# An antibody Fv against an XRE family transcriptional regulator

The starting design was an antibody Fv that the model could not place with confidence on its target, an XRE family transcriptional regulator (possibly a single domain of it).

Target: MPIRVTLDRMLLERRMSLTELCDRVGITMANLSILKTGKAKAVRFSTLEALCRELGCQPGDLLSFDDDDEEDSRDAPR

Starting design: VH: EVQLVESGGGLVQPGGSLRLSCAASGYTSTFYYMHWVRQAPGKGLEWIGGIFMSNGRTIFSPKFKGRFTISADTSKNTAYLQMNSLRAEDTAVYYCARALTKFVPEYWGQGTLVTVSS VL: DIQMTQSPSSLSASVGDRVTITCRASSSEKKIYVHWYQQKPGKAPKLLIYSADKLESGVPSRFSGSRSGTDFTLTISSLQPEDFATYYCQQDRGYATFGQGTKVEIK

Modelled complex:
């Protein structure tokens, strides 16, 4: 059951590039890319704190739990 | 469209207190920073501090920490600046400004004048 | 604290001139991001450029920003009558800090 770190929505809302976030947090592009793609197996609390501080958010805005038996049924408005 | 309206400015005696309000409309999310920036007559811009509206966490310029406090009422989409122990040098126009990126205010109110004078 | 020193403090220019305003950060930290604002008398500041070189929506393309080390530059390629104003830089590392401003006046 995956816990995922997701950055894409927050980066878009903050109009911040991945490069700028790397600069501000002080982690490598490789490590941030692993977080952005949801492939990270772990994240340090210190890294989460820095991300939240720079993006202006809570850890819950960056973390989700998606049970494999549950699907996102949110309808697109039209 | 996003609109910010400051209120609560006016004349106050030295040593007095004043609370400014900044009401935001046209944007329903609380995932943003509200900042307070002041400008003394004929002078430049000076950042006071800010608050992340969704969780109430504040950041302050070291110059203002202790005399000024910032708070928010998320149900009203309103931020407040409490100013205590006011001095003549606190005379300024006080702006609120919304920022999605922590320190990049893209929408500004029109300001409210605070005059500290005997 | 990072201090931002703007230069010049004022300048006089004619419509059509190329205008350059510089901010220098007091720190040697090379990853400072700087934003630029325009302010007209009696009005609130308006964001022009964010993250050193990104143009804010609705801002004319004659405005541009650049970075060289701790030096940041705002350029107006061909000054227009509505561009006579005071310009501020702002850094955002740790705290928000504004430069002292540069007043652009009609010659």
């Amino acid at each position: 059951m995956p816990i995922r770190v997701t950055l894409d929505r927050m980066l878009l809302e903050r109009r911040m590039s991945l490069t700028e976030l790397c600069d501000r947090v002080g982690i490598t592009m490789a490590n941030l890319s692993i977080l952005k793609t949801g492939k990270a197996k772990a994240v340090r609390f210190s890294t989460l704190e820095a991300l939240c501080r720079e993006l202006g958010c809570q850890p819950g805005d960056l973390l989700s739990f998606d049970d494999d038996d549950e699907e996102d049924s949110r309808d697109a408005p039209r | 469209e996003v609109q910010l309206v400051e209120s609560g400015g006016g004349l106050v005696q030295p040593g007095g207190s004043l609370r400014l309000s900044c009401a935001a409309s046209g944007y329903t999310s609380t995932f943003y920073y509200m900042h307070w920036v002041r400008q003394a007559p004929g002078k430049g811009l000076e950042w006071i501090g800010g608050i992340f509206m969704s969780n109430g966490r504040t950041i302050f310029s070291p110059k203002f920490k202790g005399r000024f406090t910032i708070s928010a009422d998320t149900s009203k989409n309103t931020a407040y600046l409490q100013m205590n122990s006011l001095r003549a040098e606190d005379t300024a126009v006080y702006y609120c400004a919304r920022a999605l990126t922590k320190f990049v205010p893209e929408y500004w109110g029109q300001g409210t004048l605070v005059t500290v004078s005997s | 604290d990072i201090q931002m020193t703007q230069s010049p403090s004022s300048l006089s220019a004619s419509v059509g001139d190329r205008v350059t305003i510089t901010c220098r950060a007091s720190s040697s930290e090379k990853k400072i991001y700087v934003h630029w604002y325009q302010q007209k008398p009696g009005k609130a500041p308006k964001l022009l450029i964010y993250s050193a070189d990104k143009l804010e929506s609705g801002v004319p393309s004659r405005f541009s920003g650049s970075r060289s080390g701790t030096d940041f530059t705002l350029t107006i390629s061909s000054l227009q009558p509505e561009d006579f104003a005071t310009y501020y830089c702002q850094q955002d590392r740790g705290y928000a800090t504004f430069g002292q401003g540069t007043k652009v006046e009609i010659k």

Every structure and outcome here came from structure prediction, and no binding was measured. Binder residues are labelled VH or VL and numbered sequentially along each chain, not by an antibody scheme; unlabelled residues are the target's. Each round was built on, and compared with, the best design so far, called the reference.

## Round 1: VH F31S and VH Y33H

Two CDR-H1 aromatics, neither with assignable contacts, were replaced by VH F31S and VH Y33H. This binder was predicted to engage the target far more tightly and became the reference. VH S31 made a backbone hydrogen bond with R14 and another hydrogen bond with D61, while VH H33 rested against G56. Smaller, more polar side chains may have let the loop settle, though the credit could not be divided.

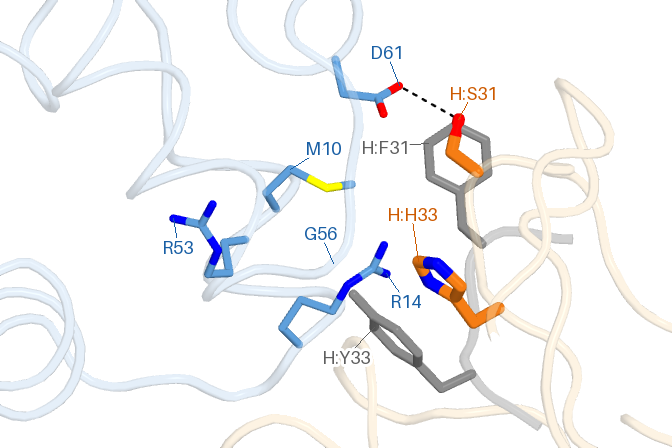
VH F31S and Y33H near R14, G56 and D61, with old side chains gray, new ones orange and target residues blue. Each close-up shows one of several predicted models, with close polar atoms joined by dashes; the text follows the consensus of the predictions, so the two can differ.

## Round 2: VH L100Q and VL Y50A

VH L100, in CDR-H3, lay against R14 and R15, with a backbone hydrogen bond to R14. Framework residue VL Y50 touched and hydrogen-bonded to R15. For predicted binding, changing them to glutamine and alanine was strongly detrimental, and the reference stayed. No reliable pose remained, perhaps because both substitutions took nonpolar surface away from the long arginine side chains.

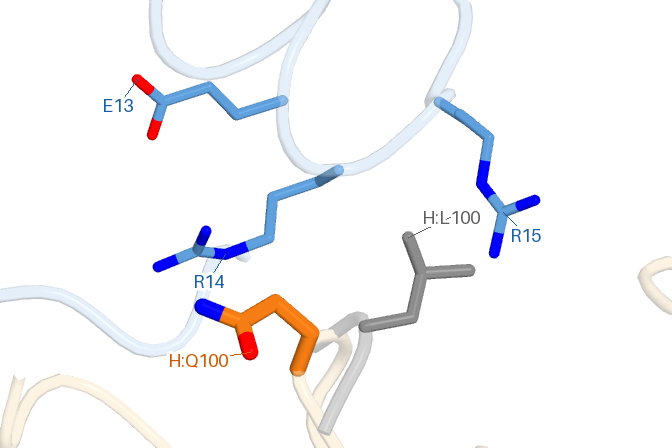
VH L100Q with E13, R14 and R15.

## Round 3: VH S31F and VL A52N

VH S31F restored phenylalanine where serine had bonded to R14 and D61, and VL A52N changed a CDR-L2 residue with no steady contact. The modelled hold was looser, so neither was kept. VH F31 lay against M10, E13 and D61 without those hydrogen bonds, and VL N52 stayed unengaged. VH K102 gained a bond to the R53 backbone, but VH F52 lost Q58 and VH L100 lost its packing with R14, suggesting that the ring displaced neighbouring loops.

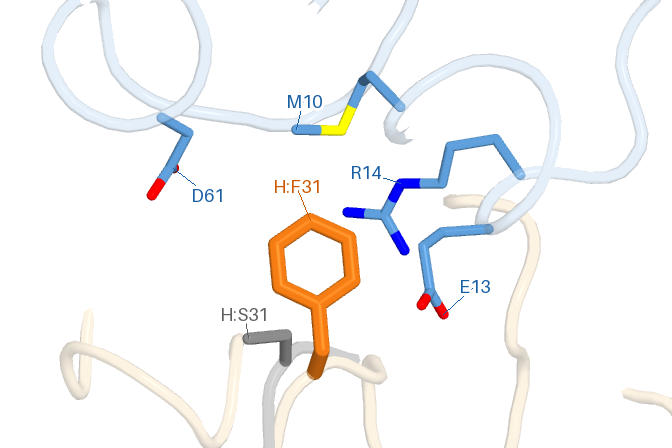
VH S31F with M10, E13, R14 and D61, the old binder laid onto the new pose.

## Round 4: VL Y50E and VL D92S

VL Y50E replaced the tyrosine against R15, and VL D92S replaced a CDR-L3 salt bridge partner of R24. The predicted outcome was a steep decline, and both were dropped. The model found no dependable placement. Glutamate could in principle pair with R15, but it lacks the ring's broad surface, and serine offers R24 no charge; either loss could have mattered.

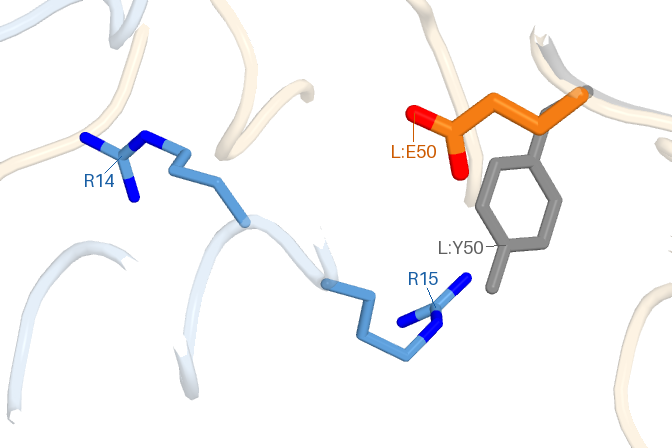
VL Y50E with R14 and R15, the variant laid onto the earlier pose.

## Round 5: VH F52Y and VL Y50G

VH F52, in CDR-H2, sat against C57 and Q58 and became tyrosine, while VL Y50, beside R15, became glycine. This binder was predicted to engage less tightly than the reference and was set aside. VH Y52 kept its packing and added a hydrogen bond to D61, whereas VL G50 lost touch with R15, the likelier cost. A pose survived, so this tyrosine's absence alone may not explain rounds 2 and 4.

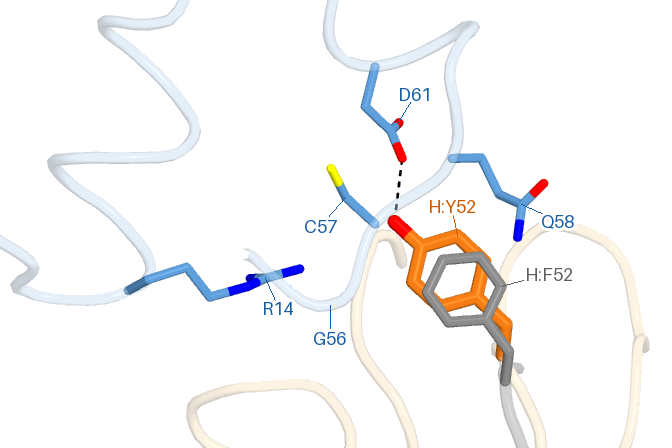
VH F52Y with C57, Q58 and D61.

## Round 6: VH S29Q and VL R93Y

VH S29Q changed a CDR-H1 residue that grazed R9. VL R93Y changed a CDR-L3 arginine that formed a salt bridge with E54 but sat near the like-charged R24. The pair was detrimental to predicted binding and was not kept. VH Q29 hydrogen-bonded to E13, VL Y93 made no lasting contact, and VL K31 traded its D23 salt bridge for packing with R24. The lost charge pairs may have outweighed the gains.

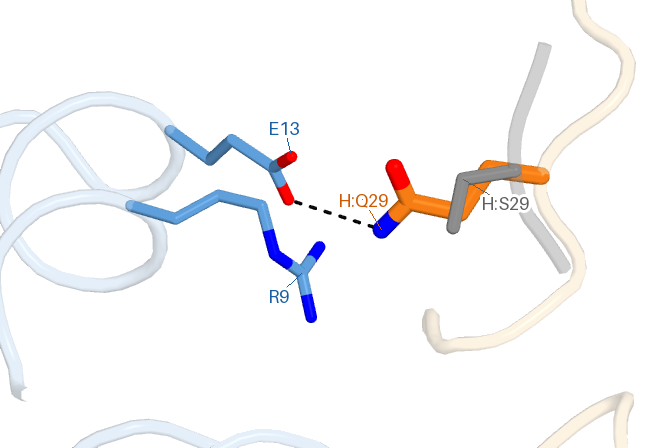
VH S29Q with R9 and E13.

## Round 7: VH Y32E, VL K54H and VL D92W

VH Y32E replaced a residue that brushed R14, while VL K54H and VL D92W replaced salt bridge partners of E20 and R24. The computed hold was much looser, and the reference stood. No pose could be trusted, so the cause was uncertain, though losing the aspartate opposite R24 was a feature shared with round 4.

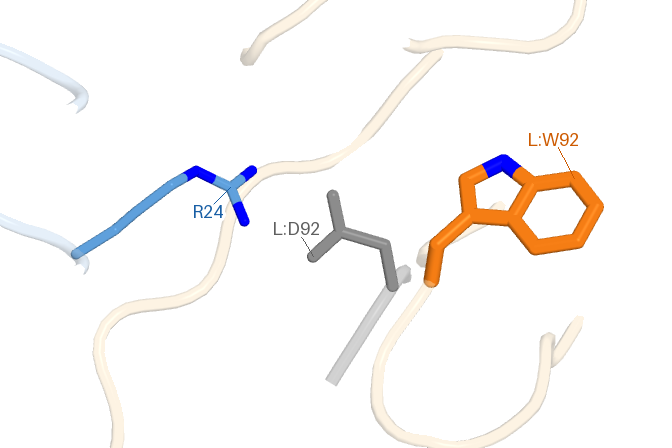
VL D92W with R24, the variant laid onto the earlier pose.

## Round 8: VL Y33V and VL S51E

VL Y33, in CDR-L1, lay along E20 and R24 and hydrogen-bonded to D23; VL S51, in CDR-L2, hydrogen-bonded to E20. Changing them to valine and glutamate brought a large predicted decline, and neither was retained. The binder had no settled position. Valine probably could not span this helix face, and glutamate would have put a negative charge beside E20.

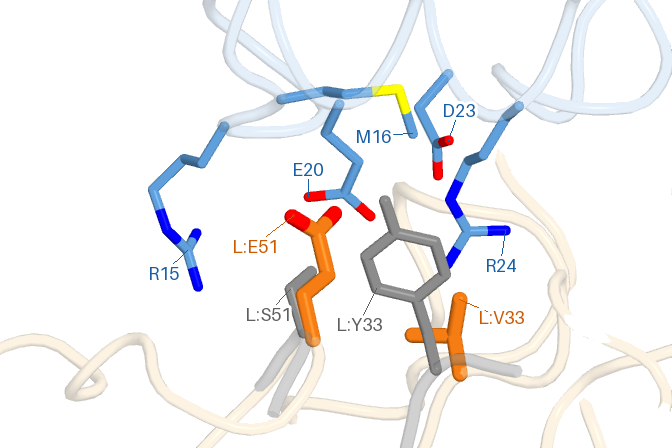
VL Y33V and S51E with E20, D23 and R24, the variant laid onto the earlier pose.

## Round 9: VL K31Y, VL S51N and VL E56Q

VL K31Y and VL E56Q replaced salt bridge partners of D23 and R15, and VL S51N changed the serine bonded to E20. This binder was predicted to engage far less tightly and was discarded. Its placement was unresolved. Neutralizing two paired charges was a plausible cause, but asparagine might also have fitted poorly beside E20.

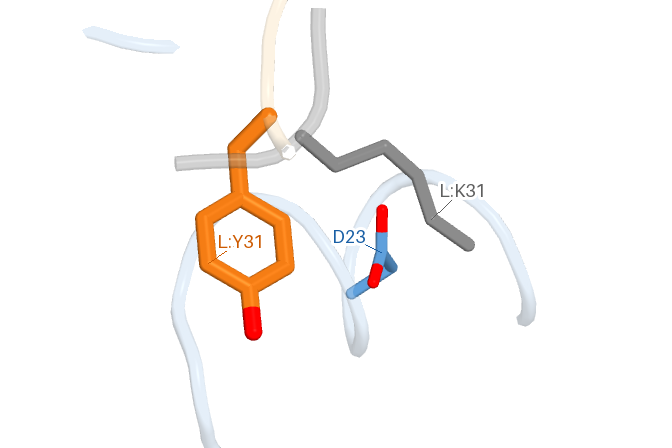
VL K31Y with D23, the variant laid onto the earlier pose.

## Round 10: VH K102R and VL K31R

Two lysines became arginines: VH K102, in CDR-H3, which skimmed R53 and G56, and VL K31, in CDR-L1, which touched D23 and formed a salt bridge with it. The pair was beneficial for predicted binding and entered the reference. VH R102 packed against R53 and G56 despite the like charge of R53. VL R31 gave up the salt bridge but lay against D23 and R24 and bonded to the R24 backbone, and VL Y33 gained packing with D23. Arginine's reach and flat guanidinium group may have helped at either site.

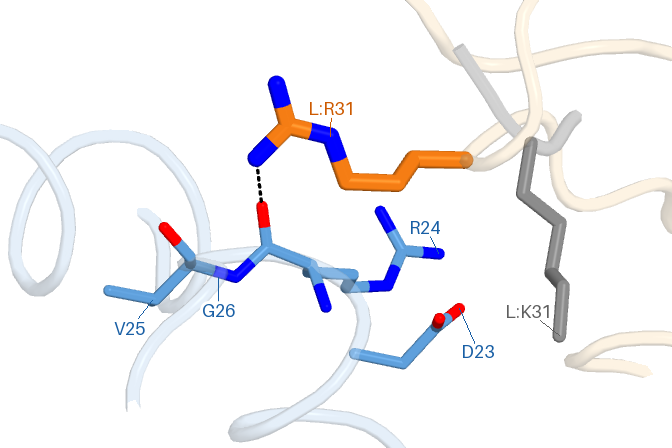
VL K31R with D23, R24, V25 and G26.

## Round 11: VH H33W and VL K54N

VH H33W enlarged the ring against G56, and VL K54N replaced the CDR-L2 lysine paired with E20. The modelled hold was about the same, so the reference was unchanged. VH W33 still met G56, VH R102 no longer did, and VL N54 had no steady contact. The E20 salt bridge appeared dispensable, unless tryptophan offset its loss.

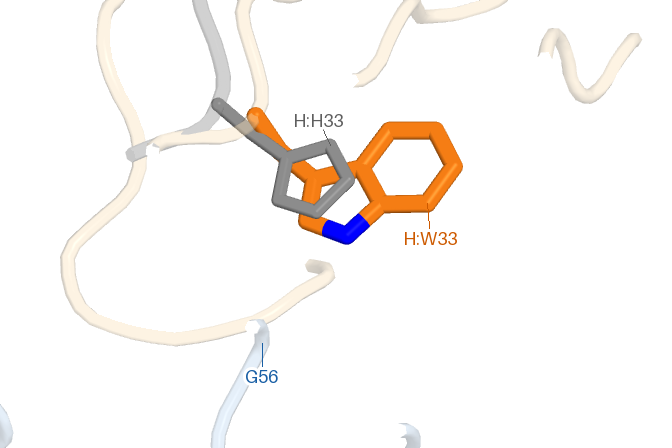
VH H33W with G56.

## Round 12: VH S31R and VH L100A

VH S31R replaced the serine bonded to R14 and D61, and VH L100A shortened the leucine against R14 and R15. The predicted outcome was a sharp decline, and both were left behind. No convincing pose emerged. Arginine may have crowded or repelled R14, while alanine offered little of leucine's nonpolar surface.

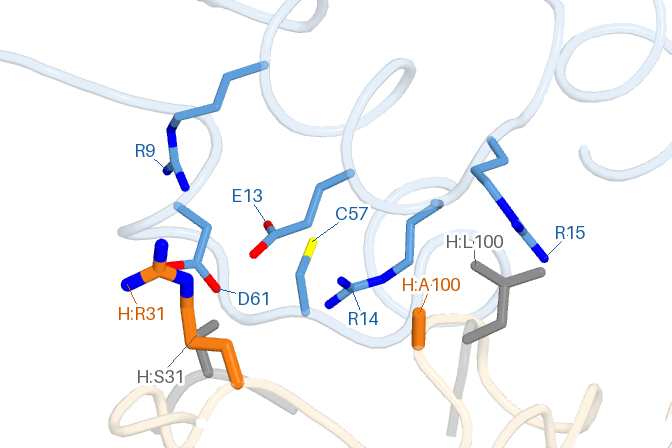
VH S31R and L100A with R14, R15 and D61.

## Round 13: VH H33W and VH M34L

VH H33W, at the G56 contact, was paired with VH M34L, at a CDR-H1 position with no steady contact. This binder was predicted to engage about as tightly as the reference, which stayed. VH W33 touched G56, VH R102 again lost it, and VH L34 stayed clear of the target. The larger ring seemed to bring no net benefit.

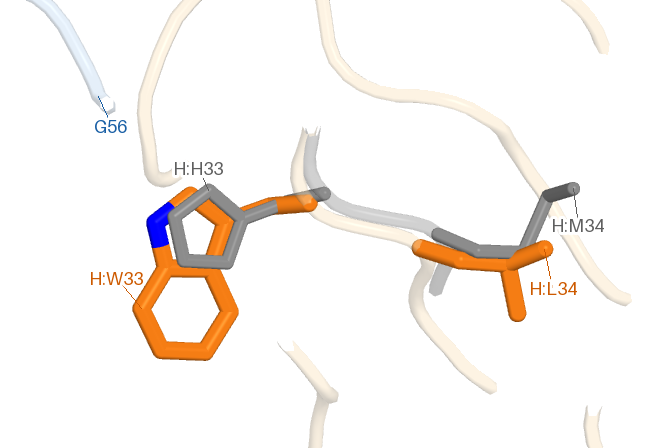
VH H33W and M34L with G56.

## Round 14: VH S29F, VH P105F and VL K30S

VH S29F and VH P105F changed CDR-H1 and CDR-H3 residues that had no steady contact in the reference, and VL K30S changed a CDR-L1 residue that grazed D23. The set was beneficial for predicted binding and was carried forward. Neither phenylalanine engaged the target, and VL S30 still only grazed D23. VH Y32 gained packing with R14, while VH S31 lost its D61 bond and VH R102 lost G56. These contacts did not clearly explain the gain; loop shape may have contributed.

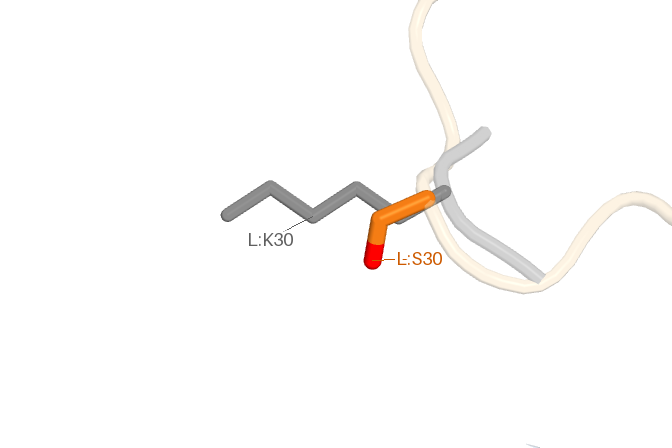
VL K30S, with no target residue close enough to draw.

## Round 15: VH Y32F and VH S54H

VH Y32F removed the hydroxyl from the ring against R14, and VH S54H enlarged a CDR-H2 residue touching Q58. The computed hold was looser, and neither was adopted. Both new residues kept the same partners, so the contacts left the decline unexplained.

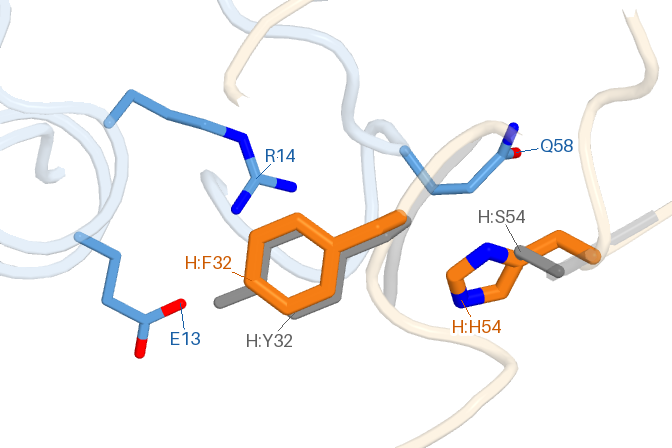
VH S54H and Y32F with E13, R14 and Q58.

## Round 16: VL E29D and VL K54N

VL E29D shortened a CDR-L1 residue with no steady contact, and VL K54N replaced the lysine paired with E20. The predicted outcome was essentially no change, and the reference stayed. VL D29 remained unengaged and VL N54 only brushed E20. Together with round 11, this suggested that the salt bridge contributed little.

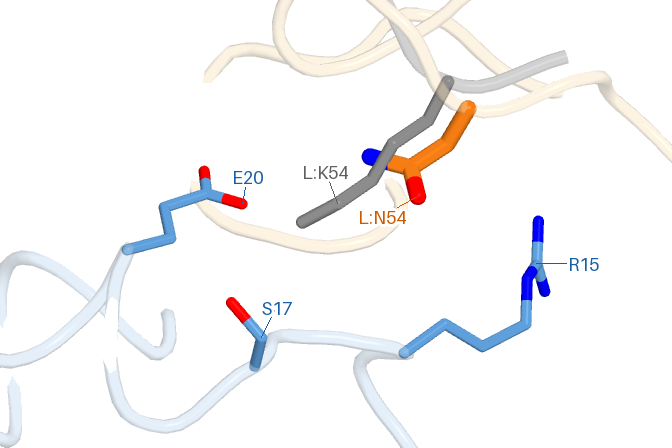
VL K54N with R15, S17 and E20.

## The final design and what the target favors

The best design came from round 14 and carried VH S29F, F31S, Y33H, K102R and P105F with VL K30S and K31R. It was predicted to bind far better than the start, with a moderately confident interface.

Final design: VH: EVQLVESGGGLVQPGGSLRLSCAASGYTFTSYHMHWVRQAPGKGLEWIGGIFMSNGRTIFSPKFKGRFTISADTSKNTAYLQMNSLRAEDTAVYYCARALTRFVFEYWGQGTLVTVSS VL: DIQMTQSPSSLSASVGDRVTITCRASSSESRIYVHWYQQKPGKAPKLLIYSADKLESGVPSRFSGSRSGTDFTLTISSLQPEDFATYYCQQDRGYATFGQGTKVEIK

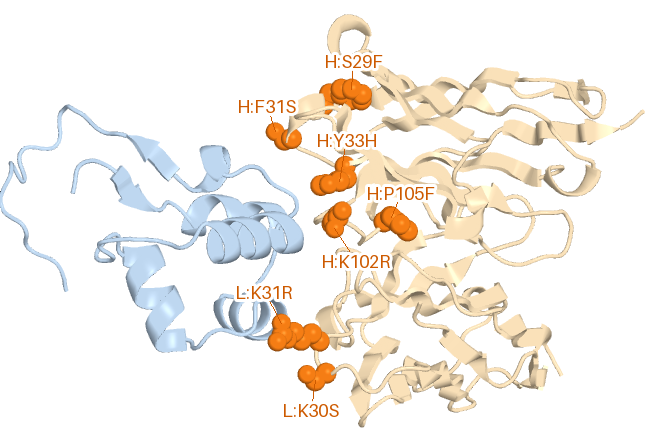
The final complex, with the target pale blue, the binder pale orange and side chains that differ from the start as orange spheres.

Because substitutions were tried in groups, preferences at single positions remain inferences. Around R14 and R15, the predictions favored a small polar residue at VH 31, leucine at VH 100 and tyrosines at VH 32 and VL 50, with VH T101 adding packing and VH E106 and VL E56 supplying opposite charges to R15.

Along the E20 to R24 helix, they favored tyrosine at VL 33, serine at VL 51, aspartate at VL 92 and arginine at VL 31, which in the final model bonded to the V25 backbone. From R53 to Q58, they favored arginines at VH 102 and VL 93, aromatic rings at VH 33 and VH 52, and serine at VH 54. VH 33 accepted histidine or tryptophan, and VL 54 did not appear to need its charge.

The predictions argued against bulk at VH 31, stripping the packing around R14 and R15, placing an acid beside E20, and removing the charges that paired with R15, R24 and E54.